The target is a DUF4304 domain-containing protein from Bacillota, and the binder is a small three-helix protein.

Target sequence: MSQSSKMNAALKKYVFQPLLDNGFTGKYPHYRKVYDNRIELLAVQKNKYGNSFTIEISTIFPQQKDRKKNYNDHGKCLDDINVWDTNLRYRLPGTIDGWFYYTDVYTCTFKIKGRKFVDYLAVSEEKKKNFQPPESYKQIQMADESIYEKVCVDVNSQMQKAFVWWEKMNKKYS

Starting binder sequence, the first template: MYNFEFNMDDGKEGIEQILEAAEELENKGGPNIPNLIHLAKLVLEALSEDADPEEAAEALNIIDFSFDFIVEEIEEHQ

Modelled complex:
């Protein structure tokens, strides 16, 4: 089973099943929770390199008109609207800059005029055999078989930010 | 295969060249390439006037290594 398949299985078990148990509906990678005045949306975005994913959320207000409803249906019925049909979105912070990594991760920090800058590299299992970074890079994540559950703990910790964001948007735009 | 050559003797110019190359590849990469593009833009803003040549050279070497890694990643998935 690939790292990506193991990560997906862990997400379904430890992240999405609890959401489904608490009123969400849908199936990987799209989930929703329906309210009288709004629909809260969640999506997983994977990349083809099998090293990371995003959790991105949105909310729509189908009873409002025009841009206030926050989606373009493109001929879709309301039940088929997902995060990618919307403009008002929030991406969970992830491990780094909106991405949750389930591979080895290296960083390199440097300064220009006293300001810190950081480079990040996600290194797949296939590439780590030959990965020889300069000494300036430090390993900040080592992926072993426990990484998938550890990442799910991080996602669940950050889901509190999603619940706060959904409530804030409901107060602001509903 | 990708063949990029950058001015490694001028830190700011080299980073500008890498940024241009990375933007051409943005739709082919995973999260590593958007992160590098963002980093390069911020670095260039910081280098805009009276930049220390040693700081610019260090930044260029780091960004160049990161870009080379990303290109290898793209080539392996084509």
């Amino acid at each position: 089973m690939s790292q990506s398949s193991k990560m997906n299985a862990a997400l379904k078990k430890y992240v999405f099943q609890p959401l489904l148990d608490n009123g969400f509906t849908g199936k990987y990678p799209h989930y929703r929770k329906v309210y009288d005045n709004r629909i809260e949306l969640l999506a997983v975005q994977k990349n083809k390199y099998g090293n990371s994913f995003t959790i991105e959320i949105s909310t729509i207000f189908p009873q409002q008109k025009d841009r206030k409803k926050n989606y373009n249906d493109h001929g879709k019925c309301l039940d088929d609207i997902n995060v990618w049909d919307t403009n008002l979105r929030y991406r969970l912070p992830g491990t780094i800059d909106g991405w949750f990594y389930y591979t080895d991760v290296y960083t390199c920090t440097f300064k220009i005029k006293g300001r810190k800058f950081v480079d990040y590299l996600a290194v797949s299992e296939e590439k780590k055999k030959n990965f020889q970074p300069p000494e300036s890079y430090k390993q900040i994540q080592m992926a072993d078989e426990s990484i998938y559950e550890k990442v799910c703990v991080d996602v669940n910790s950050q889901m509190q930010k999603a619940f706060v964001w959904w409530e804030k948007m409901n107060k602001k735009y509903s | 295969m990708y063949n990029f050559e950058f001015n490694m003797d001028d830190g700011k110019e080299g980073i500008e060249q890498i940024l241009e190359a990375a933007e051409e590849l943005e739709n082919k990469g995973g999260p590593n390439i958007p992160n590098l593009i963002h980093l390069a833009k911020l670095v260039l803003e910081a280098l805009s006037e009276d930049a220390d040549p040693e700081e610019a050279a260090e930044a260029l070497n780091i960004i160049d290594f990161s870009f080379d890694f990303i290109v290898e990643e793209i080539e392996e998935h084509q």

All structures and effects described here are computed from modelled interfaces; none has been measured by experiment.

The first variant carries p.Leu36Asn in helix 2 of the binder, with p.Phe65Arg and p.Glu76Met in helix 3. Together the mutations are predicted to be very harmful, and the template is unchanged. In the template, Phe65 sits against the target's Leu121, Phe131, Pro133, Pro134 and Tyr137, Glu76 forms a salt bridge with target Lys127, and Leu36 only grazes Asp119. The variant has no reliable modelled placement, so its new contacts cannot be read. A likely factor is the charged arginine, which suits a greasy, aromatic pocket poorly.

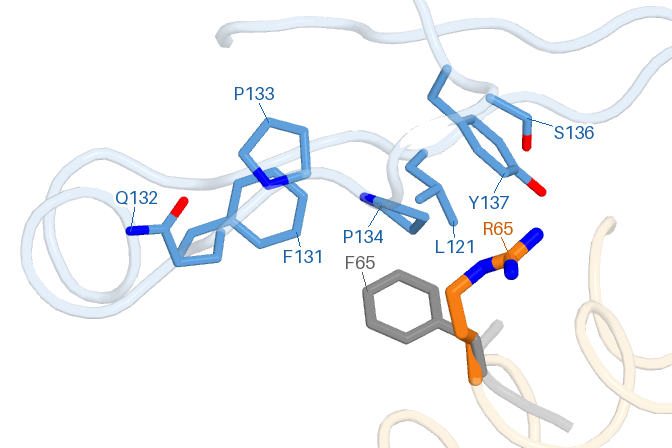
Close-up of p.Phe65Arg, with the old side chain in gray, the new one in orange and target residues including Leu121, Phe131 and Pro134 in blue. In every panel, a dashed line is a polar contact in that particular model; the discussion ignores those that don't recur across predictions.

The next variant combines p.Val43Tyr and p.Ala46Arg in helix 2 with p.Ala51Tyr in the loop that follows. Computed binding goes down sharply, and none of the three is kept. Val43 normally nestles against target Phe110, Ile112 and Phe117. Ala46 touches Ile112 and Phe117, while its backbone hydrogen-bonds to Lys113; Ala51 has only a marginal contact with Lys113. The model cannot dock the variant dependably. All three new side chains are much larger, so crowding is a plausible cause.

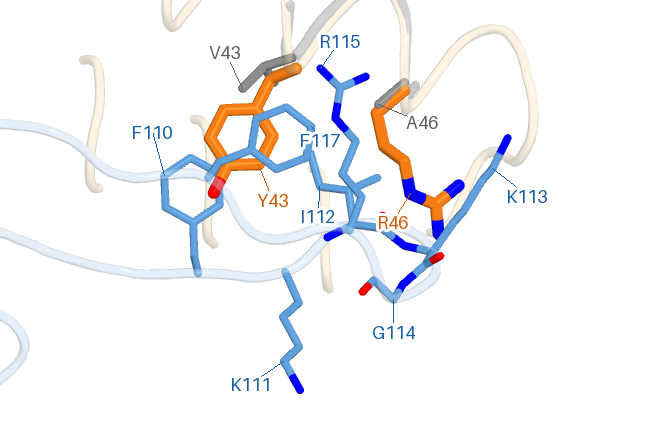
Close-up of p.Val43Tyr and p.Ala46Arg, laid onto the earlier design's pose, near target Phe110, Ile112 and Phe117.

Helix 3 alone changes in the following variant: p.Glu55Asn, p.Glu72Met and p.His77Arg. The modelled interface deteriorates, though less severely than in the variants above, and the template stays. Asn55 still lies against target Ile112 but loses the side-chain hydrogen bond to the backbone of Lys113. Met72 gives up the salt bridge with Lys127 and merely brushes Asn130. Arg77 keeps the contact with Tyr49 that His77 had. The uncharged methionine cannot pair with a lysine, which may account for part of the loss.

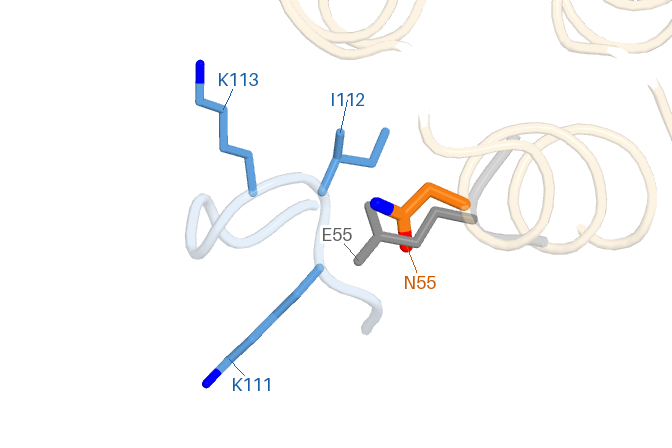
Close-up of p.Glu55Asn beside target Lys111, Ile112 and Lys113.

Another variant brings p.Leu36Tyr in helix 2 together with p.Glu58Asp and p.Glu73Leu in helix 3. The set is predicted to be strongly harmful and is dropped. In the template all three residues are peripheral: Leu36 lies near target Asp119, Glu58 near Phe110 and Glu73 near Ala122, each with slight contact. The variant yields no trustworthy pose, and such weak starting contacts do not explain so large a drop.

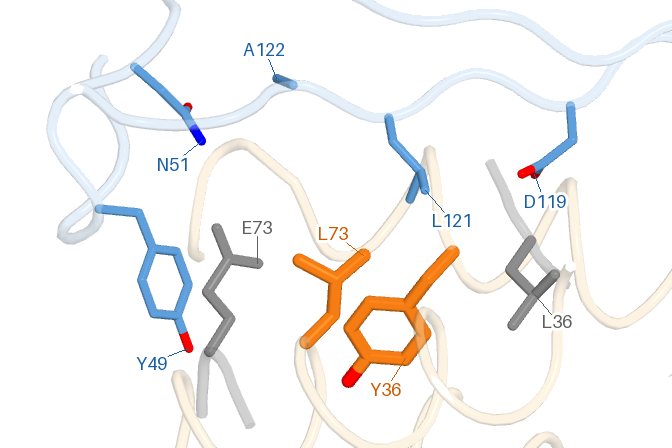
Close-up of p.Leu36Tyr and p.Glu73Leu, laid onto the earlier design's pose, near target Tyr49, Asp119 and Ala122.

Here p.Pro31Met, at the start of helix 2, joins p.Phe69Ile and p.Glu73Lys in helix 3. Computed binding falls a long way, and the template is retained. This time the new contacts are readable. Met31 trades target Asn47 and Tyr101 for Tyr49. Ile69 holds on to Leu121 and Phe131 but loses Val123 and Lys127, and Lys73 now rests on Tyr49. Elsewhere, Asn32 loses its side-chain hydrogen bond to the backbone of Ala122, and Phe65 loses Pro133. Isoleucine is smaller than phenylalanine and not aromatic, so it probably fills the site less well.

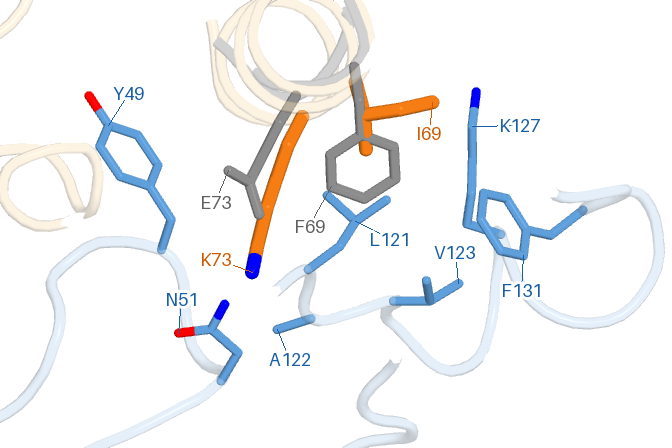
Close-up of p.Phe69Ile and p.Glu73Lys near target Tyr49, Leu121, Val123, Lys127 and Phe131.

The mutations p.Leu39Pro and p.Ala46Ser in helix 2 are now paired with p.Asp50Glu in the adjoining loop. The result is predicted to be severely harmful, and all three are discarded. Leu39 had covered target Phe110, Phe117, Val118 and Asp119; Ala46 had its contacts with Ile112 and Phe117 and its backbone bond to Lys113; Asp50 scarcely met Lys113. No believable docking emerges. Proline tends to break helices, so p.Leu39Pro may disturb the helix that carries these contacts.

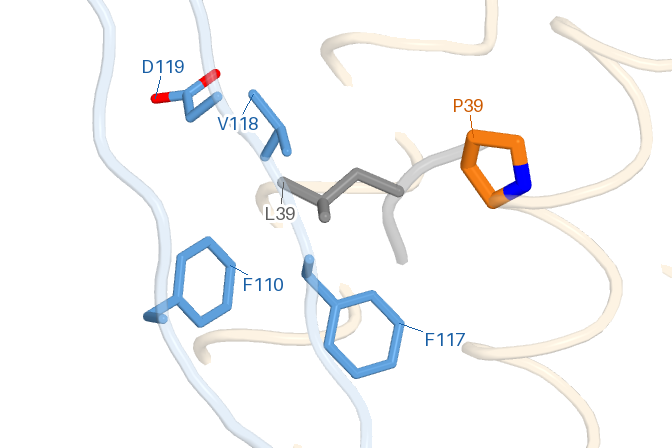
Close-up of p.Leu39Pro near target Phe110, Phe117, Val118 and Asp119.

In this variant p.Pro31Ala in helix 2 accompanies p.Glu55Lys and p.Glu58Leu in helix 3. The modelled interface deteriorates greatly, and the template does not move. Pro31 had touched target Asn47 and Tyr101, and Glu55 had lain on Ile112 while its side chain bonded to the backbone of Lys113. Glu58 had only a faint contact with Phe110. The pose is too uncertain to show what replaces them. Lys55 would put a positive charge near Lys113, and that repulsion may contribute.

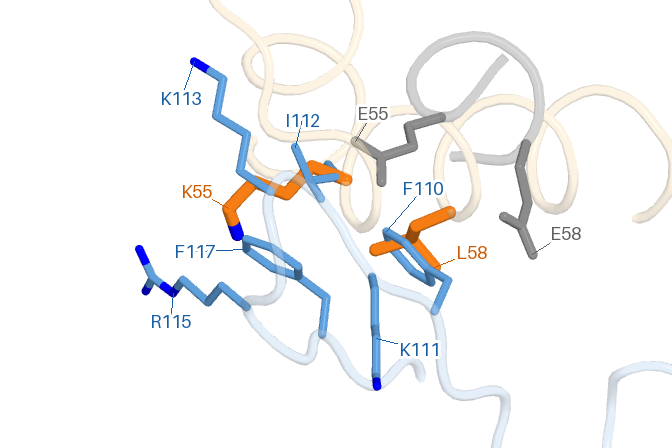
Close-up of p.Glu55Lys and p.Glu58Leu, laid onto the earlier design's pose, near target Phe110, Ile112 and Lys113.

Next come p.Lys28Tyr at the end of helix 1, p.Gly30Ile in the loop after it and p.Glu55Tyr in helix 3. Their combined effect is predicted to be very harmful, so none is carried forward. Lys28 had used its backbone to hydrogen-bond with target Tyr49, Gly30 had sat lightly by the same tyrosine, and Glu55 had met Ile112 and the backbone of Lys113. The variant's placement is unreliable. Bulky isoleucine in place of glycine may strain the tight loop.

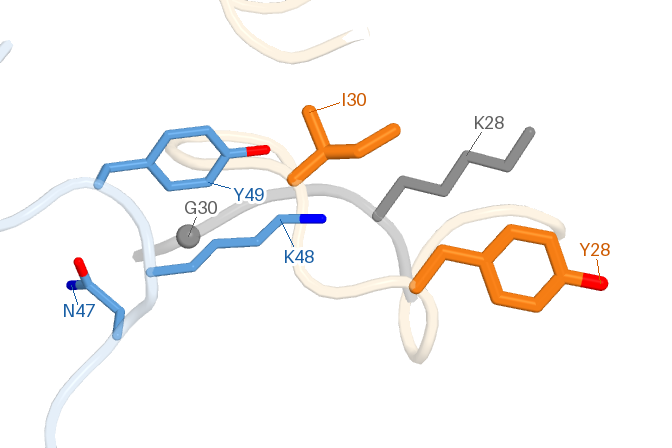
Close-up of p.Lys28Tyr and p.Gly30Ile, laid onto the earlier design's pose, near target Asn47, Lys48 and Tyr49.

A further variant has p.Leu47Ile in helix 2, with p.Glu55Gln and p.Glu72Lys in helix 3. Computed binding goes down, by a moderate margin, and the template remains in place. Gln55 preserves both the contact with target Ile112 and the side-chain hydrogen bond to the Lys113 backbone. Ile47 has a thinner contact with Ile112 than Leu47 had. Lys72 loses the salt bridge with Lys127 and finds no lasting partner, as expected when two positive charges face each other.

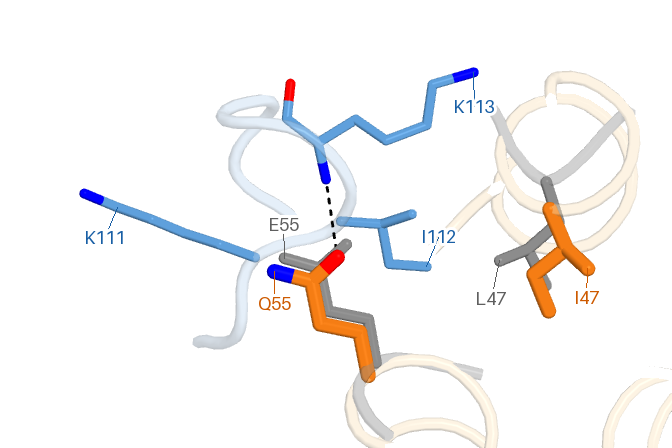
Close-up of p.Leu47Ile and p.Glu55Gln near target Lys111, Ile112 and Lys113.

Now p.Asn32Arg and p.Asn35Ala in helix 2 are combined with p.Glu58Gln in helix 3. The trio is predicted to be helpful, and all three mutations enter the template. Asn32 had bonded through its side chain to the backbone of target Ala122; Arg32 instead bonds to the backbone of Tyr120 and lies against that residue. Ala35 gives up a hydrogen bond to Tyr101 and only skims Asp97, while Gln58 keeps Glu58's slight contact with Phe110. Phe69 gains Ala122, but Leu39 loses Phe110 and Val118, and Phe65 loses Pro133. The longer reach of arginine may help, though the mixed contacts do not settle which mutation matters.

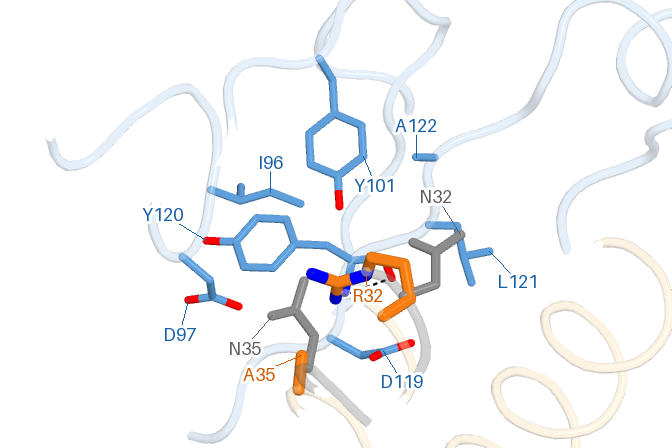
Close-up of p.Asn32Arg and p.Asn35Ala near target Asp97, Tyr101, Tyr120 and Ala122.

On this updated template, p.Lys28Val in helix 1 is joined by p.Phe65Arg and p.Glu73Phe in helix 3. Computed binding drops steeply, and the template is kept. Lys28 had its backbone bond to target Tyr49, Phe65 its contacts with Leu121 and Pro134, and Glu73 a contact with Lys127. The variant cannot be placed with confidence. As before, a charged arginine probably fits poorly where phenylalanine met a nonpolar surface.

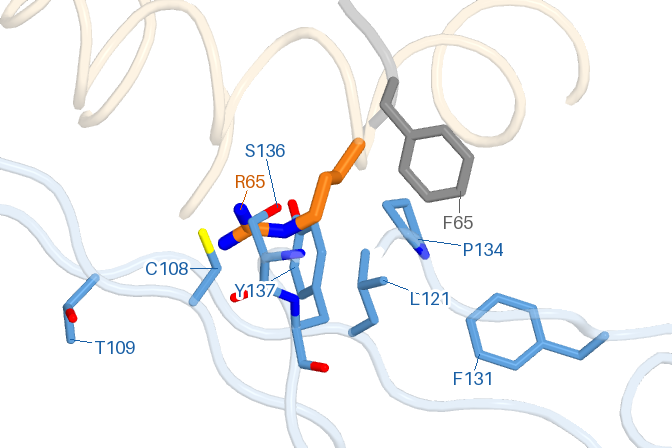
Close-up of p.Phe65Arg, laid onto the earlier design's pose, near target Leu121, Phe131, Pro134 and Tyr137.

The next set is p.Leu39Gln in helix 2 with p.Glu73Pro and p.Ile74Leu in helix 3. It is predicted to be highly harmful and leaves the template as it was. Leu39 had rested on target Phe117 and Asp119, Glu73 on Lys127, and Ile74 had lightly touched Tyr49. No firm pose is found. Proline within a helix is a likely source of disruption, while polar glutamine is also a doubtful partner for Phe117.

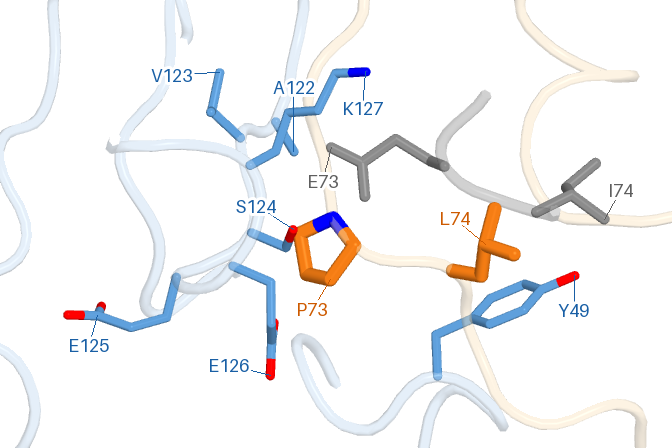
Close-up of p.Glu73Pro and p.Ile74Leu, laid onto the earlier design's pose, near target Tyr49, Ala122 and Lys127.

Another variant contains p.Ser48Lys in helix 2, p.Glu55Arg in helix 3 and p.Gln78Trp at the chain's end. The modelled interface becomes far worse, and the mutations are abandoned. Ser48 and Gln78 had no steady contact with the target, whereas Glu55 had met Ile112 and bonded through its side chain to the Lys113 backbone. The new arrangement cannot be trusted. Placing positive Arg55 close to Lys113 may be unfavorable.

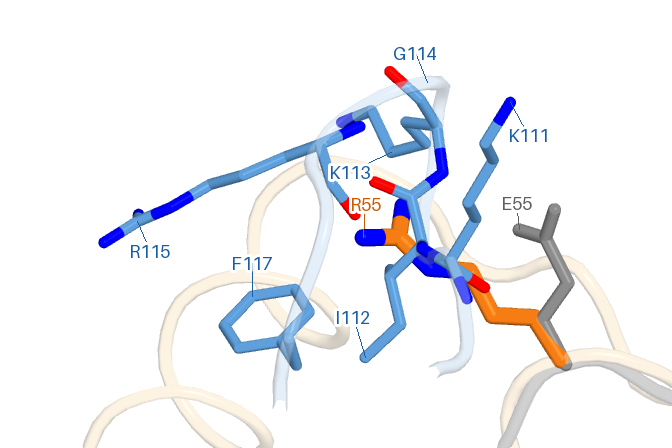
Close-up of p.Glu55Arg, laid onto the earlier design's pose, near target Ile112, Lys113 and Phe117.

This variant introduces p.Lys28Glu in helix 1, p.Ile33Met in helix 2 and p.Asp50Gly in the loop before helix 3. Computed binding goes up, and all three mutations join the template. The backbone at Glu28 keeps its hydrogen bond to target Tyr49 and adds one to Lys48. Met33, like Ile33, makes no steady contact, and Gly50 stays at the fringe of Lys113. Glu73 shifts from Lys127 to Tyr49, and Arg32 loses its bond to the Tyr120 backbone. A negative side chain near Lys48 may be favorable, but the three contributions cannot be separated.

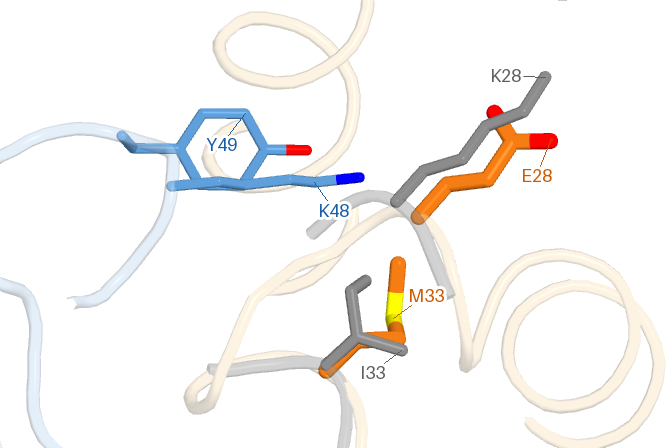
Close-up of p.Lys28Glu and p.Ile33Met near target Lys48 and Tyr49.

With that template, p.Gly30Pro in the first loop is tried alongside p.Leu36Met in helix 2 and p.Glu72Asp in helix 3. The combination is predicted to be severely harmful, and the template is untouched. The binder shifts on the target. Residues 30, 36 and 72 all lose steady contact, including the Glu72 salt bridge with Lys127. The backbone bonds from Glu28 to Lys48 and Tyr49 vanish too, as does Ala59's contact with Phe110. Rigid proline in place of flexible glycine may alter the loop.

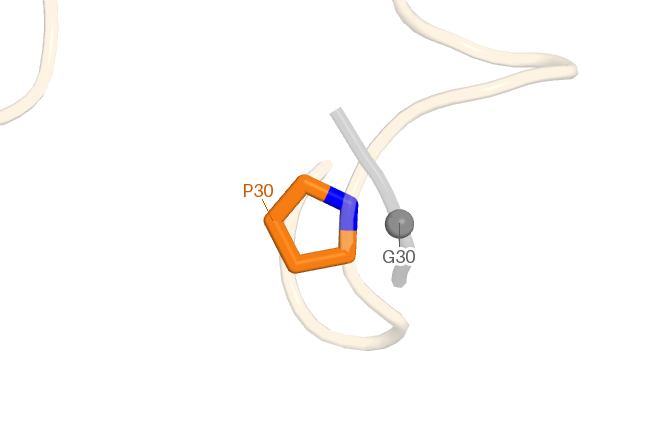
Close-up of p.Gly30Pro, with the old binder laid onto the new pose and no target residue close enough to be drawn.

The next mutations are p.Gly50Trp in the second loop, with p.Phe65Val and p.Phe69Tyr in helix 3. Computed binding collapses, and the template persists. Phe65 had covered target Leu121, Phe131 and Pro134; Phe69 had lain against Leu121, Ala122, Val123, Lys127 and Phe131; Gly50 had barely met Lys113. The variant gives no secure pose. Smaller, non-aromatic valine probably fills the pocket less fully, although bulky Trp50 could also contribute.

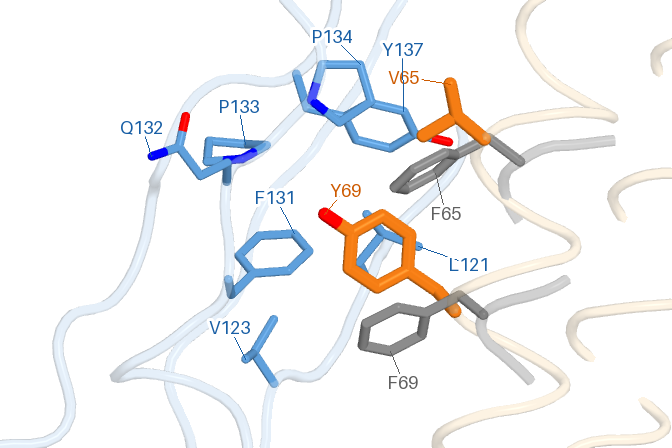
Close-up of p.Phe65Val and p.Phe69Tyr, laid onto the earlier design's pose, near target Leu121, Val123, Phe131 and Pro134.

A different set pairs p.Asn27Gly in helix 1 with p.Ala35Gly and p.Leu39Phe in helix 2. It is predicted to be very harmful and is not adopted. Phe39 actually broadens the contact, adding target Phe110 and Val118 to Phe117 and Asp119. Yet Gly27 and Gly35 lose their slight contacts with Lys48 and Asp97, and the template's salt bridge between Arg32 and Asp97 disappears. Glycine makes helices more flexible, which may outweigh the extra aromatic contact.

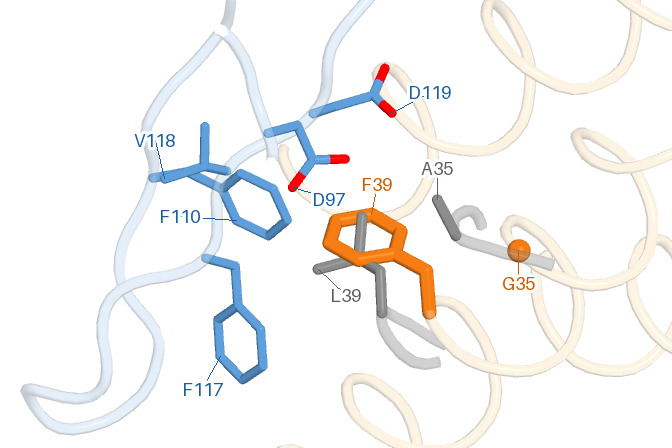
Close-up of p.Ala35Gly and p.Leu39Phe near target Asp97, Phe110, Phe117 and Asp119.

The variant considered now has p.Arg32Ala in helix 2, with p.Ser66Lys and p.His77Tyr in helix 3. The modelled interface deteriorates strongly, and the template is not replaced. Ala32 cannot form the salt bridge with target Asp97. Lys66 turns Ser66's hydrogen bond to Asp119 into a salt bridge, and also reaches Leu121 and the backbone of Tyr120. Tyr77 holds Tyr49 and adds Lys48, and Phe65 regains Pro133, but Glu72 loses Lys127. Losing opposite-charge pairs may outweigh these gains.

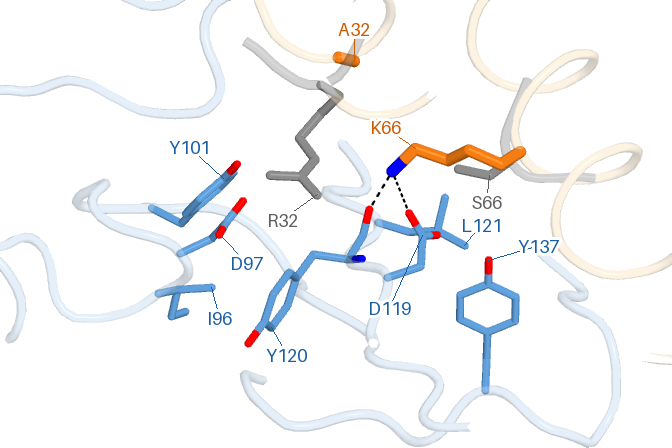
Close-up of p.Arg32Ala and p.Ser66Lys near target Asp97, Asp119, Tyr120 and Leu121.

The best design overall is therefore the template that carries p.Lys28Glu, p.Asn32Arg, p.Ile33Met, p.Asn35Ala, p.Asp50Gly and p.Glu58Gln. It is predicted to bind better than the starting design.

Final binder sequence: MYNFEFNMDDGKEGIEQILEAAEELENEGGPRMPALIHLAKLVLEALSEGADPEEAAQALNIIDFSFDFIVEEIEEHQ

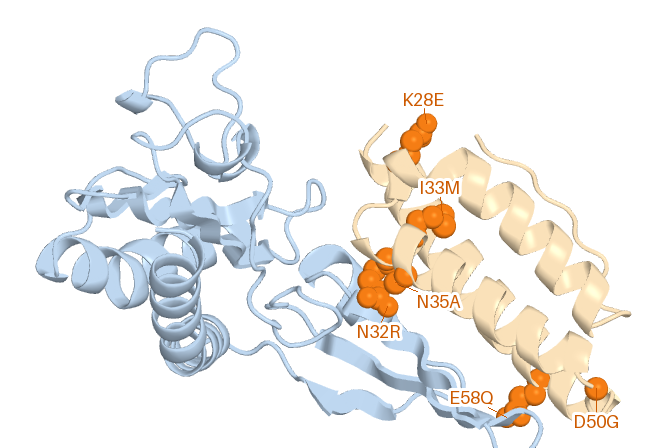
The whole final complex, with the target in pale blue, the binder in pale orange and the side chains that differ from the start as orange spheres.

For this target, the predictions favor a binder with a greasy center and charges matched around it. Phe65 and Phe69 serve the pocket around target Leu121 and Phe131, and every replacement tried there accompanies a large loss. Leu39, Leu42, Val43, Ala46 and Leu47 cover the patch around Phe117 and Ile112, where compact nonpolar side chains look suitable. Ala59 and Ile62 extend this surface toward Phe110, though they and Leu42 are never tested.

Around that center, acidic Glu72 and Glu76 suit Lys127, Arg32 suits Asp97, and Ser66 bonds to Asp119. Glu55 both touches Ile112 and bonds to the Lys113 backbone; its positively charged replacements appear only in strongly harmful sets. The backbone near Glu28 should stay free to bond with Lys48 and Tyr49.

The predictions advise against charge in the aromatic pocket, positive charge facing Lys127, proline inside the helices or at position 30, and oversized side chains at tight positions. Extra contact alone is no guarantee, as Phe39 and Lys66 show. Since every variant combines several mutations, these are tendencies to test one at a time, not proven effects of single residues.